The surface that this binder covers on the Methylophaga thermonuclease is a broad patch of strands and loops, where arginines mix with aromatic and acidic side chains. The minibinder, 93 residues long, meets it with three helices and a loop.

Target sequence: MVKYFYSVFLLFCLSVSVSATEIYQWTDESGRQIFSDQPADPAAEAIELQPSSNRYLFNVKRVYDGDTFVLENNERVRLLSINTPEISSRHREAEPGGIAARDWLRNKLKQGQVYLQYDTEKRDRYDRQLAYAWTVDGAFINEQLLQQGLAALTIQPPNLQYAEQLITAQQQAVEQKKGIWADKHYQPRKVSTINENDYRGWQRWRLTAKSQSQTRDYWVLKVNDKVSLRIAKKQQALFPPLGTYLNKPLEVRGWISKRGDHYSLFVQHPSAIVTLE

Starting binder sequence: LDVDEDELYLIVKRGMRFLSKVEQNEDDGWSIEDGNFDEDELDEFLANFEVFTEVAEERGVDLEADDPEFENMEEKYFYRRGKQLREARERRR

Predicted complex (target, then binder):
Amino acid sequence: MVKYFYSVFLLFCLSVSVSATEIYQWTDESGRQIFSDQPADPAAEAIELQPSSNRYLFNVKRVYDGDTFVLENNERVRLLSINTPEISSRHREAEPGGIAARDWLRNKLKQGQVYLQYDTEKRDRYDRQLAYAWTVDGAFINEQLLQQGLAALTIQPPNLQYAEQLITAQQQAVEQKKGIWADKHYQPRKVSTINENDYRGWQRWRLTAKSQSQTRDYWVLKVNDKVSLRIAKKQQALFPPLGTYLNKPLEVRGWISKRGDHYSLFVQHPSAIVTLE
Amino acid sequence: LDVDEDELYLIVKRGMRFLSKVEQNEDDGWSIEDGNFDEDELDEFLANFEVFTEVAEERGVDLEADDPEFENMEEKYFYRRGKQLREARERRR
């Protein structure tokens, strides 16, 4: 009973071995997860760490919505590279698909365990863990949310590890008209239809950018007198030459930021822009 | 009163999306003094901010302190920015 290793604290105190050995996981008598390079408990099970993936096992406490949950250690996890539609709150109705995404994630995590993998930035400015997630049987949660049309792709540099795979997953959902890709709420719309009462939420914006300018920190692709795309100069290397977007019909996916009479689409990754021909 | 943990989390999370738009405008050189926000979205944000502060006071948070203690950084950031935006709207009116 007393047995072996008592807590994450004990694992931390052993100082991390740099050797590429197996990591063992079990739950102690107090309900804490123990991780060690020594299988000191008969119930210890090896967790195979792939050097290219570095996945870690956690216990799930609660699922808040389709892209956010909390672990039994009280860490909040935000799923990387996706956004699920909003669920209802006191002042706002749910967006179409939000409850379905939450219920899907709750069902996927119903056994109470998840593997997490971190990318370059492991925490956001609000101290949430940023992670890719797998079920214990190996299902890639971020990918499956996209494949089912339960989330929109939102790749944010520098967290790019699965960008190509996740782009493909969303493209499959678009082609198969899954979830949000079949819902009238998310039909593509022209930026000329923007008005002060009808621009909010994640949408598929149809536009043609006419010229390029800049601010101190952004490249600006002007659509019309009221609408522009903004791409941070520090992220420019991820994009093709920005001039190649000009004078082409585009679908840009994301949220509009309004400032006075001006509407801006901030684009952090080229995956948010689809050239329509 | 009738705001459970899930609803409070969602109030804060929704507010964070609005704040990210404000932050993007700030990064682009537009300050909150310039009205770097949508007034209708700000109204919704401030309505949720009022609910948040009422719940915080019910839970014993001293909102009059210089650095009120919250359970996590999301709530602390939400409170700090909510105060700034409320004050900025009052100055503009």
């Amino acid at each position: 009973m007393v047995k072996y290793f008592y807590s994450v604290f004990l694992l931390f105190c052993l100082s991390v071995s740099v050797s590429a050995t197996e990591i063992y996981q079990w739950t102690d008598e107090s309900g804490r997860q123990i991780f060690s390079d020594q299988p000191a408990d008969p119930a210890a099970e090896a967790i195979e760490l792939q050097p290219s993936s570095n996945r870690y096992l956690f216990n799930v406490k609660r699922v808040y919505d389709g892209d956010t949950f909390v672990l039994e250690n009280n860490e909040r996890v935000r799923l990387l590279s996706i956004n699920t539609p909003e669920i209802s709150s006191r002042h706002r109705e749910a967006e179409p698909g939000g409850i379905a995404a939450r219920d899907w994630l709750r069902n996927k995590l119903k056994q109470g365990q998840v593997y997490l993998q971190y990318d370059t930035e492991k925490r956001d400015r609000y101290d949430r863990q940023l992670a890719y997630a797998w079920t214990v049987d190996g299902a890639f949660i971020n990918e499956q949310l996209l494949q089912q049309g339960l989330a929109a792709l939102t790749i944010q540099p520098p967290n790019l590890q699965y960008a190509e795979q996740l782009i493909t997953a969303q493209q499959q959902a678009v082609e198969q008209k899954k979830g949000i890709w079949a819902d009238k709420h998310y039909q593509p719309r022209k930026v000329s239809t923007i008005n002060e009462n009808d621009y909010r939420g994640w949408q598929r914006w149809r536009l043609t950018a006419k010229s390029q300018s800049q601010t101190r920190d952004y490249w600006v692709l002007k659509v019309n007198d009221k609408v522009s795309l903004r791409i941070a100069k520090k992220q420019q290397a991820l994009f093709p030459p920005l001039g190649t977007y000009l004078n082409k019909p585009l679908e840009v996916r994301g949220w509009i930021s309004k400032r006075g009479d001006h509407y801006s689409l901030f684009v952090q990754h080229p995956s948010a822009i689809v050239t329509l021909e | 009163l009738d705001v459970d943990e899930d609803e409070l989390y969602l109030i804060v999370k929704r507010g964070m999306r609005f704040l990210s738009k404000v932050e993007q405008n700030e990064d682009d050189g537009w300050s909150i003094e310039d009205g770097n926000f949508d007034e209708d979205e700000l109204d919704e944000f401030l309505a949720n901010f009022e609910v948040f502060t009422e719940v915080a006071e019910e839970r014993g948070v001293d909102l009059e302190a210089d650095d009120p203690e919250f359970e996590n950084m999301e709530e602390k950031y939400f409170y700090r920015r909510g105060k700034q935006l409320r004050e900025a709207r009052e100055r503009r009116r």

Nothing was measured in a lab: every structure and outcome here is computed. Each variant swaps binder residues in the best design so far, and only improvements are carried forward.

## Asp6Leu and Glu41Tyr

Binder Asp6, in helix 1, forms a salt bridge with target Arg62, and Glu41, in helix 2, forms one with target Arg200. True or false: Asp6Leu with Glu41Tyr would cost some binding?

True, and the predicted loss is large, so both swaps are dropped. The binder no longer has a reliable placement. Removing acids that face arginines probably hurts, though neither swap can be blamed alone.

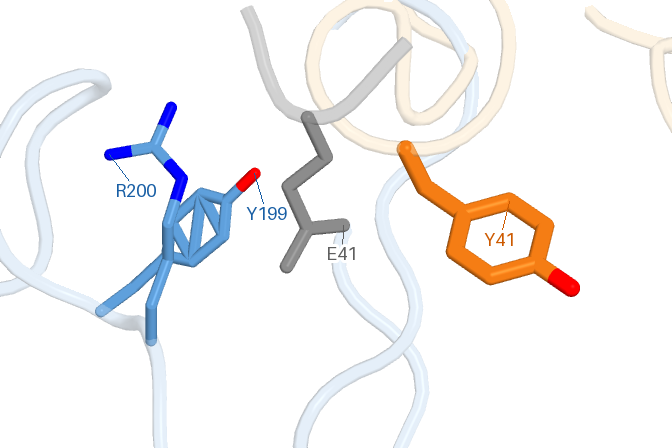
Glu41Tyr overlaid on the earlier pose near target Tyr199 and Arg200, with the old side chain gray, the new one orange and target residues blue. Each close-up shows one of several predicted models, with close polar atoms joined by dashes; the discussion ignores those that don't recur across predictions.

## Asn25Leu

Binder Asn25, in helix 1, rests against target Arg259. Judge Asn25Leu: does binding drop?

No, predicted binding climbs, and the swap is kept. Leucine still touches target Arg259 and adds Ser257 and Phe266, while binder Tyr9 loses contact with target Arg76. A nonpolar side chain seems to suit this patch, where even arginine offers a hydrocarbon stem.

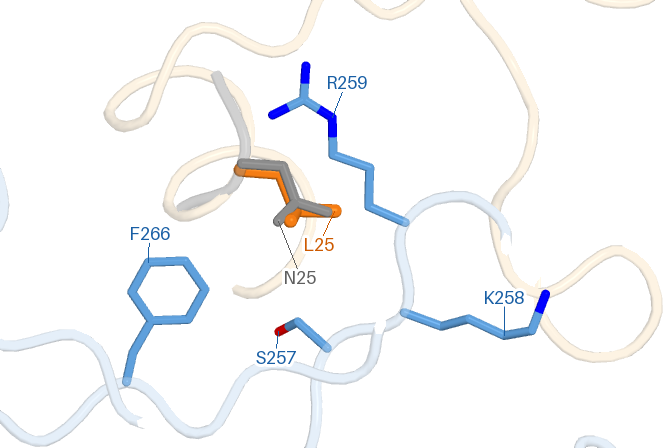
Asn25Leu beside target Ser257, Arg259 and Phe266.

## Tyr9Arg

In helix 1, binder Tyr9 lies against target Tyr64 and Thr68, hydrogen-bonding to the latter. Does Tyr9Arg leave binding unchanged?

No, computed binding goes far down, and tyrosine stays. No trustworthy complex emerges. The site may need the flat ring, and a positive charge could be unwelcome near target Arg76.

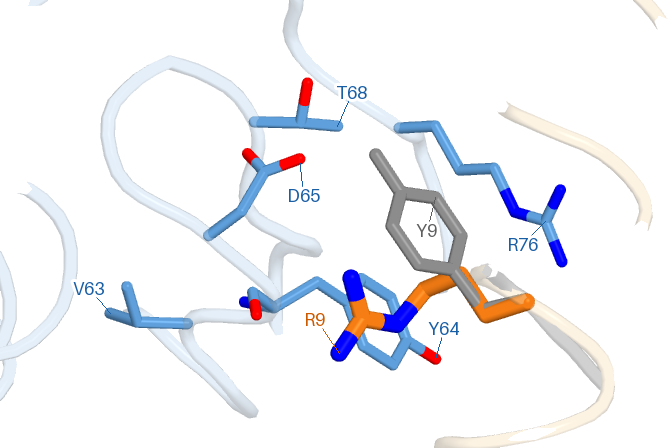
Tyr9Arg overlaid on the earlier pose, with target Tyr64, Thr68 and Arg76.

## Tyr77Phe

Binder Tyr77, in helix 3, leans on target Tyr126. Which way does affinity move with Tyr77Phe?

Predicted affinity stays about where it is, so the swap is not adopted. Phenylalanine keeps the same contact, suggesting that the hydroxyl adds little in this design.

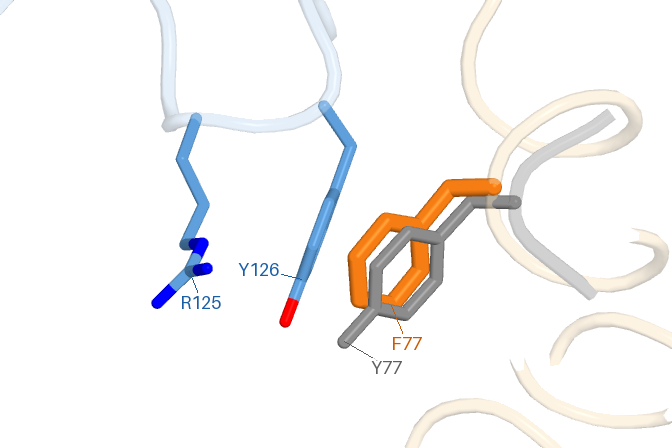
Tyr77Phe beside target Arg125 and Tyr126.

## Asp38Ser and Tyr77Glu

Binder Asp38, in the loop, hydrogen-bonds to target Tyr199, touches Lys258 and pairs with Arg200. Binder Tyr77 meets target Tyr126. How does Asp38Ser with Tyr77Glu look for binding?

Very poor: modelled binding deteriorates sharply, and both swaps are discarded. The binder cannot be placed with confidence. Losing the salt bridge, the ring contact or both could be responsible.

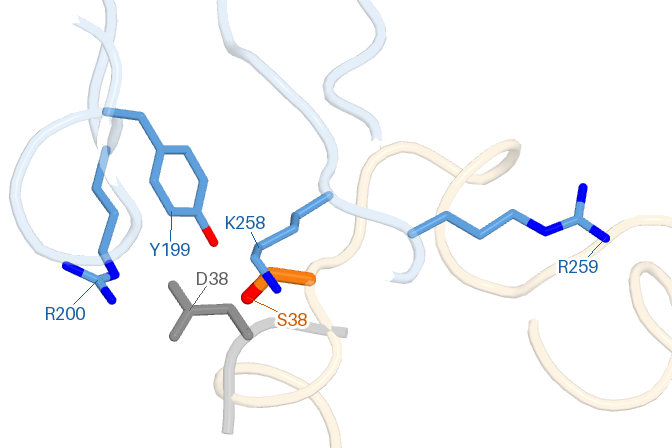
Asp38Ser overlaid on the earlier pose, with target Tyr199, Arg200 and Lys258.

## Met73Glu

Binder Met73, in helix 3, touches target Tyr126 and Asp127. Is the binder improved by Met73Glu?

It appears so in the prediction, and this becomes the best design so far. Glutamate touches only target Asp127, another acid, so the contacts do not explain the gain.

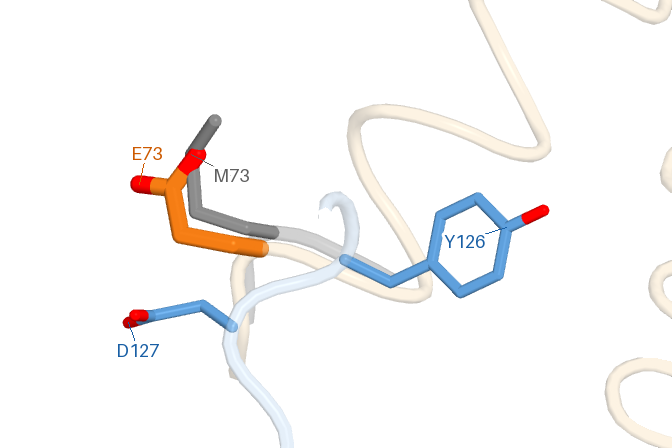
Met73Glu beside target Tyr126 and Asp127.

## Glu5Asp

Early in helix 1, binder Glu5 hydrogen-bonds to target Tyr64. True or false: Glu5Asp would weaken binding?

False; predicted binding increases, and the swap is carried forward. The shorter aspartate has no lasting contact with the target, and hydrogen bonds from binder Tyr9 to target Thr68 and binder Glu23 to target Tyr126 disappear. These losses leave the improvement unexplained.

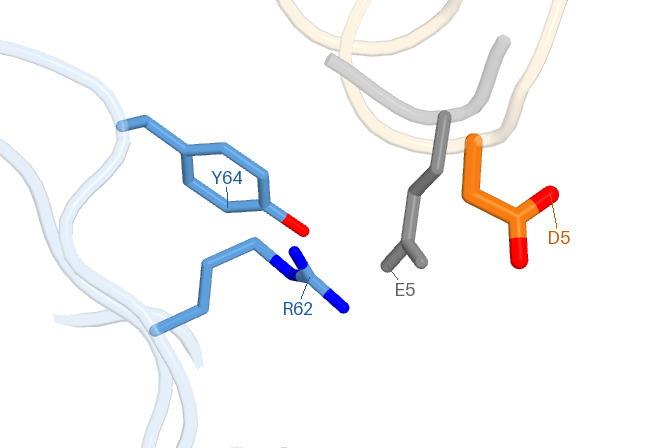
Glu5Asp with target Arg62 and Tyr64.

## Glu41Arg

Binder Glu41 now rests against target Arg200. Consider Glu41Arg: does binding fall?

Yes, it is predicted to fall steeply, so glutamate remains. The variant finds no dependable position on the target. Repulsion between the new arginine and target Arg200 is a likely cause, and the earlier pair containing Glu41Tyr also fits a need for an acid here.

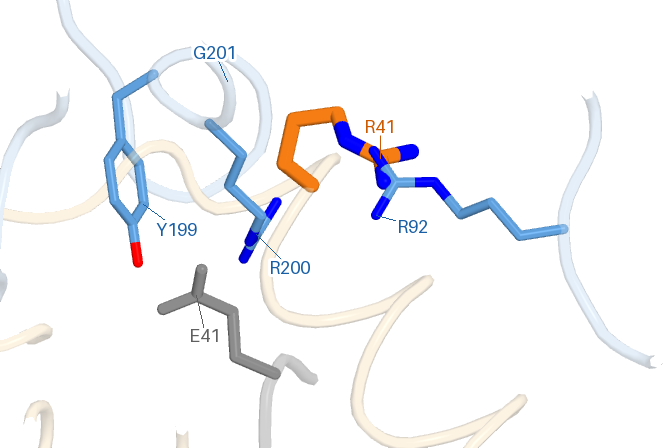
Glu41Arg overlaid on the earlier pose, with target Arg92, Tyr199 and Arg200.

## Leu19Asp and Asp27Ser

In helix 1, binder Leu19 only grazes target Tyr126, while binder Asp27 touches and hydrogen-bonds to target Tyr218. Do Leu19Asp and Asp27Ser together leave binding unchanged?

No, computed binding goes up, and both are kept. Asp19 forms a salt bridge with target Arg125 and a hydrogen bond with Tyr126, while Ser27 retains the bond to target Tyr218. Elsewhere, binder Arg14 reaches the backbone of target Glu93, and binder Met16 meets target Arg128. The new charge pair plausibly helps, but neither swap is tested alone.

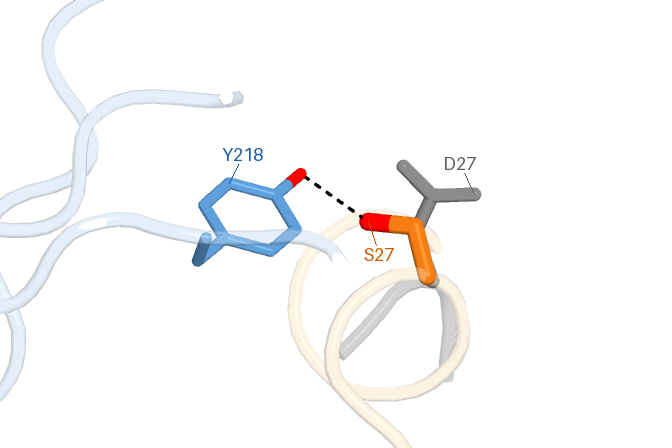
Asp27Ser beside target Tyr218.

## Leu25Ile

Binder Leu25 sits against target Ser257, Arg259 and Phe266. In which direction does Leu25Ile move affinity?

Hardly anywhere, by prediction, so leucine stays. Isoleucine misses target Phe266, while salt bridges elsewhere come and go. The earlier gain at this position may therefore owe more to nonpolar character than to that particular ring contact.

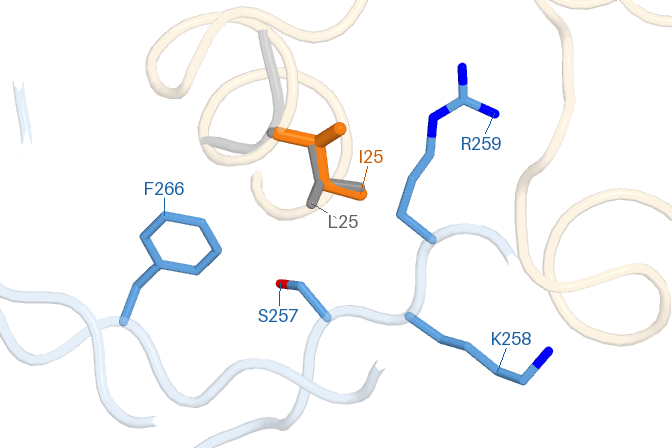
Leu25Ile beside target Ser257, Arg259 and Phe266.

## Arg14His

Binder Arg14, in helix 1, touches target Glu86 and the like-charged Arg92, and hydrogen-bonds to the backbone of target Ile87 and Glu93. How does Arg14His look?

Unremarkable, with modelled binding about the same, and arginine is retained. Histidine keeps the bond to target Ile87, bonds to Glu86 and Ser89, and touches Ser88 and Arg92. One polar network apparently substitutes for another.

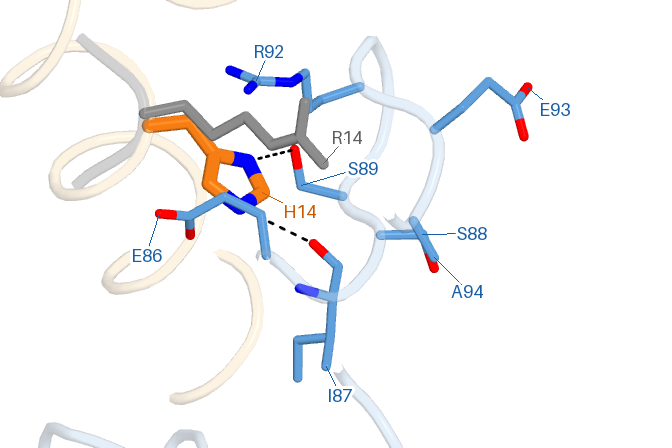
Arg14His among target Glu86, Ile87, Ser89 and Arg92.

## Asp28Phe

Late in helix 1, binder Asp28 forms a salt bridge with target Arg230, hydrogen-bonds to Thr215 and touches Tyr218 and Phe266. Does Asp28Phe improve the binder?

It appears not; predicted binding worsens greatly, and the swap is rejected. Phenylalanine finds no stable partner, the binder shifts, and its Asp6, Tyr9 and Lys13 lose contacts at the helix's other end. Despite its aromatic neighbours, this position seems to need a small, charged anchor.

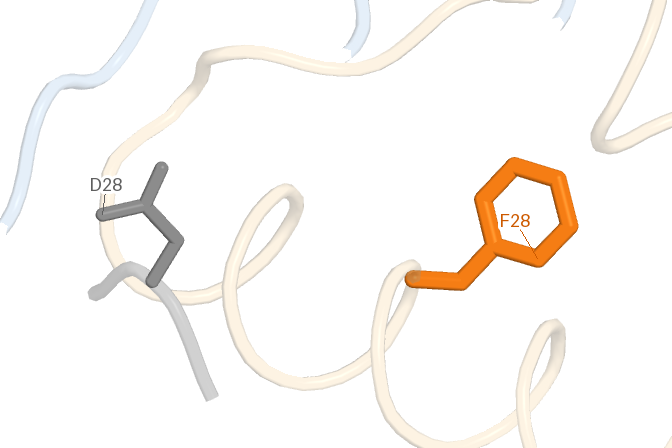
Asp28Phe, with the old binder overlaid on the new pose and no target residues drawn.

## Asp19Trp and Glu74Asp

Binder Asp19 pairs with target Arg125 and bonds to Tyr126. Binder Glu74, in helix 3, pairs with target Arg76 and lies against both it and Tyr126. True or false: Asp19Trp with Glu74Asp would give up some binding?

True, computed binding declines, and neither is kept. Trp19 merely brushes target Tyr126, while Asp74 holds its salt bridge but loses the packing. Either the missing charge pair or the shorter reach could account for the decline.

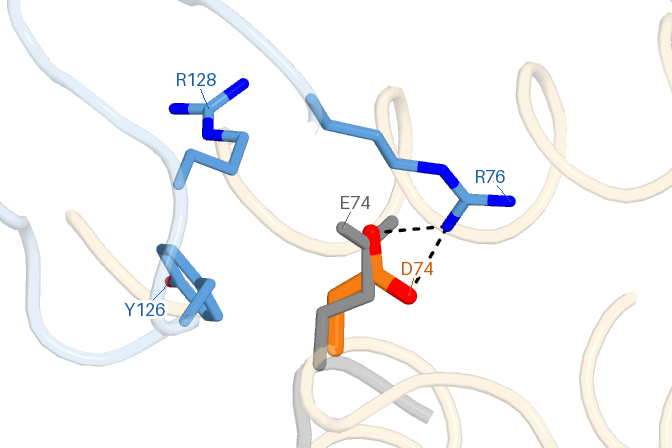
Glu74Asp with target Arg76, Tyr126 and Arg128.

## Val51Leu

Binder Val51, in helix 2, contacts target Arg90. Weigh up Val51Leu: does binding drop?

No, it is predicted to hold roughly steady, and valine stays. Leucine meets the same arginine and no new partner, so its extra carbon seems to add little.

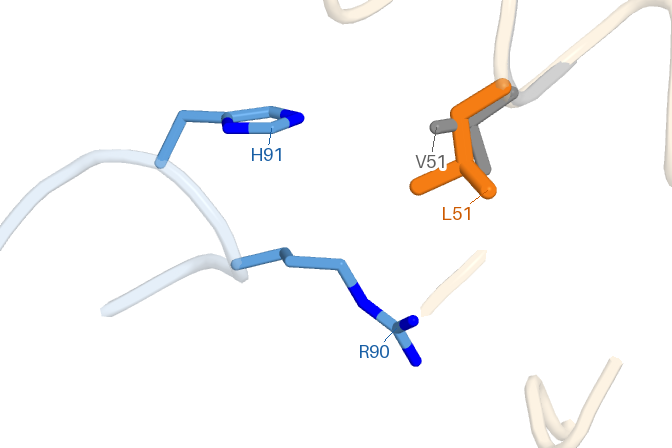
Val51Leu beside target Arg90 and His91.

## Asp6Trp

Binder Asp6 touches target Arg62 and Tyr64, forming a salt bridge with the arginine. Is binding the same after Asp6Trp?

No, modelled binding goes down, and the swap is set aside. Tryptophan touches both residues and also target Ile87, but cannot form the salt bridge. The added surface probably fails to repay the lost charge.

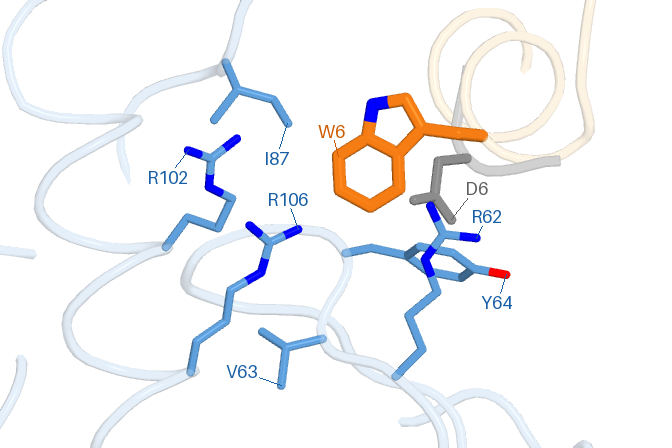
Asp6Trp among target Arg62, Tyr64 and Ile87.

## Leu10Val and Leu25Lys

In helix 1, binder Leu10 rests on target Ile87, and binder Leu25 on target Ser257, Arg259 and Phe266. Where does affinity go with Leu10Val and Leu25Lys?

Far downward in the prediction, so both leucines stay. No reliable bound arrangement is found. Valine may fall short of target Ile87, or lysine may be repelled by target Arg259; this variant cannot separate the two.

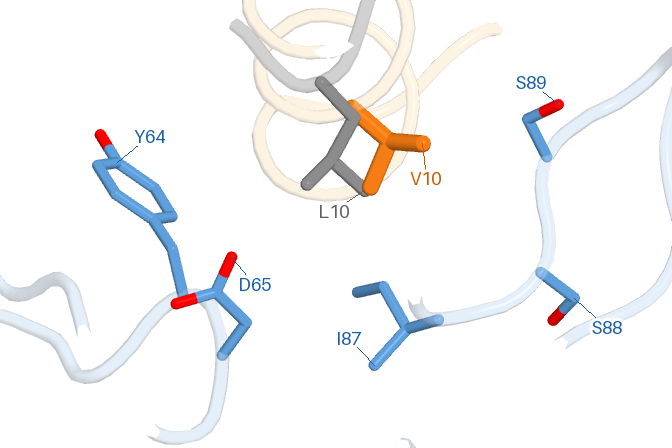
Leu10Val with target Tyr64, Asp65 and Ile87.

## What the target asks of a binder

The best design overall carries Glu5Asp, Leu19Asp, Asn25Leu, Asp27Ser and Met73Glu, and is predicted to bind far better than the start, with a confidently modelled interface.

Final binder sequence: LDVDDDELYLIVKRGMRFDSKVEQLESDGWSIEDGNFDEDELDEFLANFEVFTEVAEERGVDLEADDPEFENEEEKYFYRRGKQLREARERRR

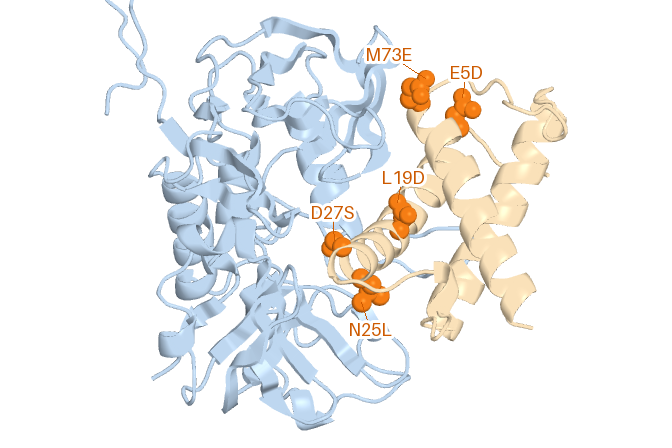
The whole final complex, with the target pale blue, the binder pale orange and side chains that differ from the start as orange spheres.

The predictions favor acids facing the target's arginines. Single swaps support binder Asp6, Asp28 and Glu41, opposite target Arg62, Arg230 and Arg200. Paired swaps suggest, less firmly, the same for binder Asp19 and Asp38, opposite target Arg125 and Arg200.

Between these charges, the predictions favor tyrosine at binder position 9 and leucine or isoleucine at 25. Either tyrosine or phenylalanine serves at 77, arginine or histidine at 14, and valine or leucine at 51. Binder Asp5 and Glu73 are preferred for unclear reasons, while Leu10, Ser27 and Glu74 make contacts whose separate value is untested.

The changes to avoid, by these predictions, are placing positive side chains beside the target's arginines and trading a salt-bridging acid for a bulky nonpolar group.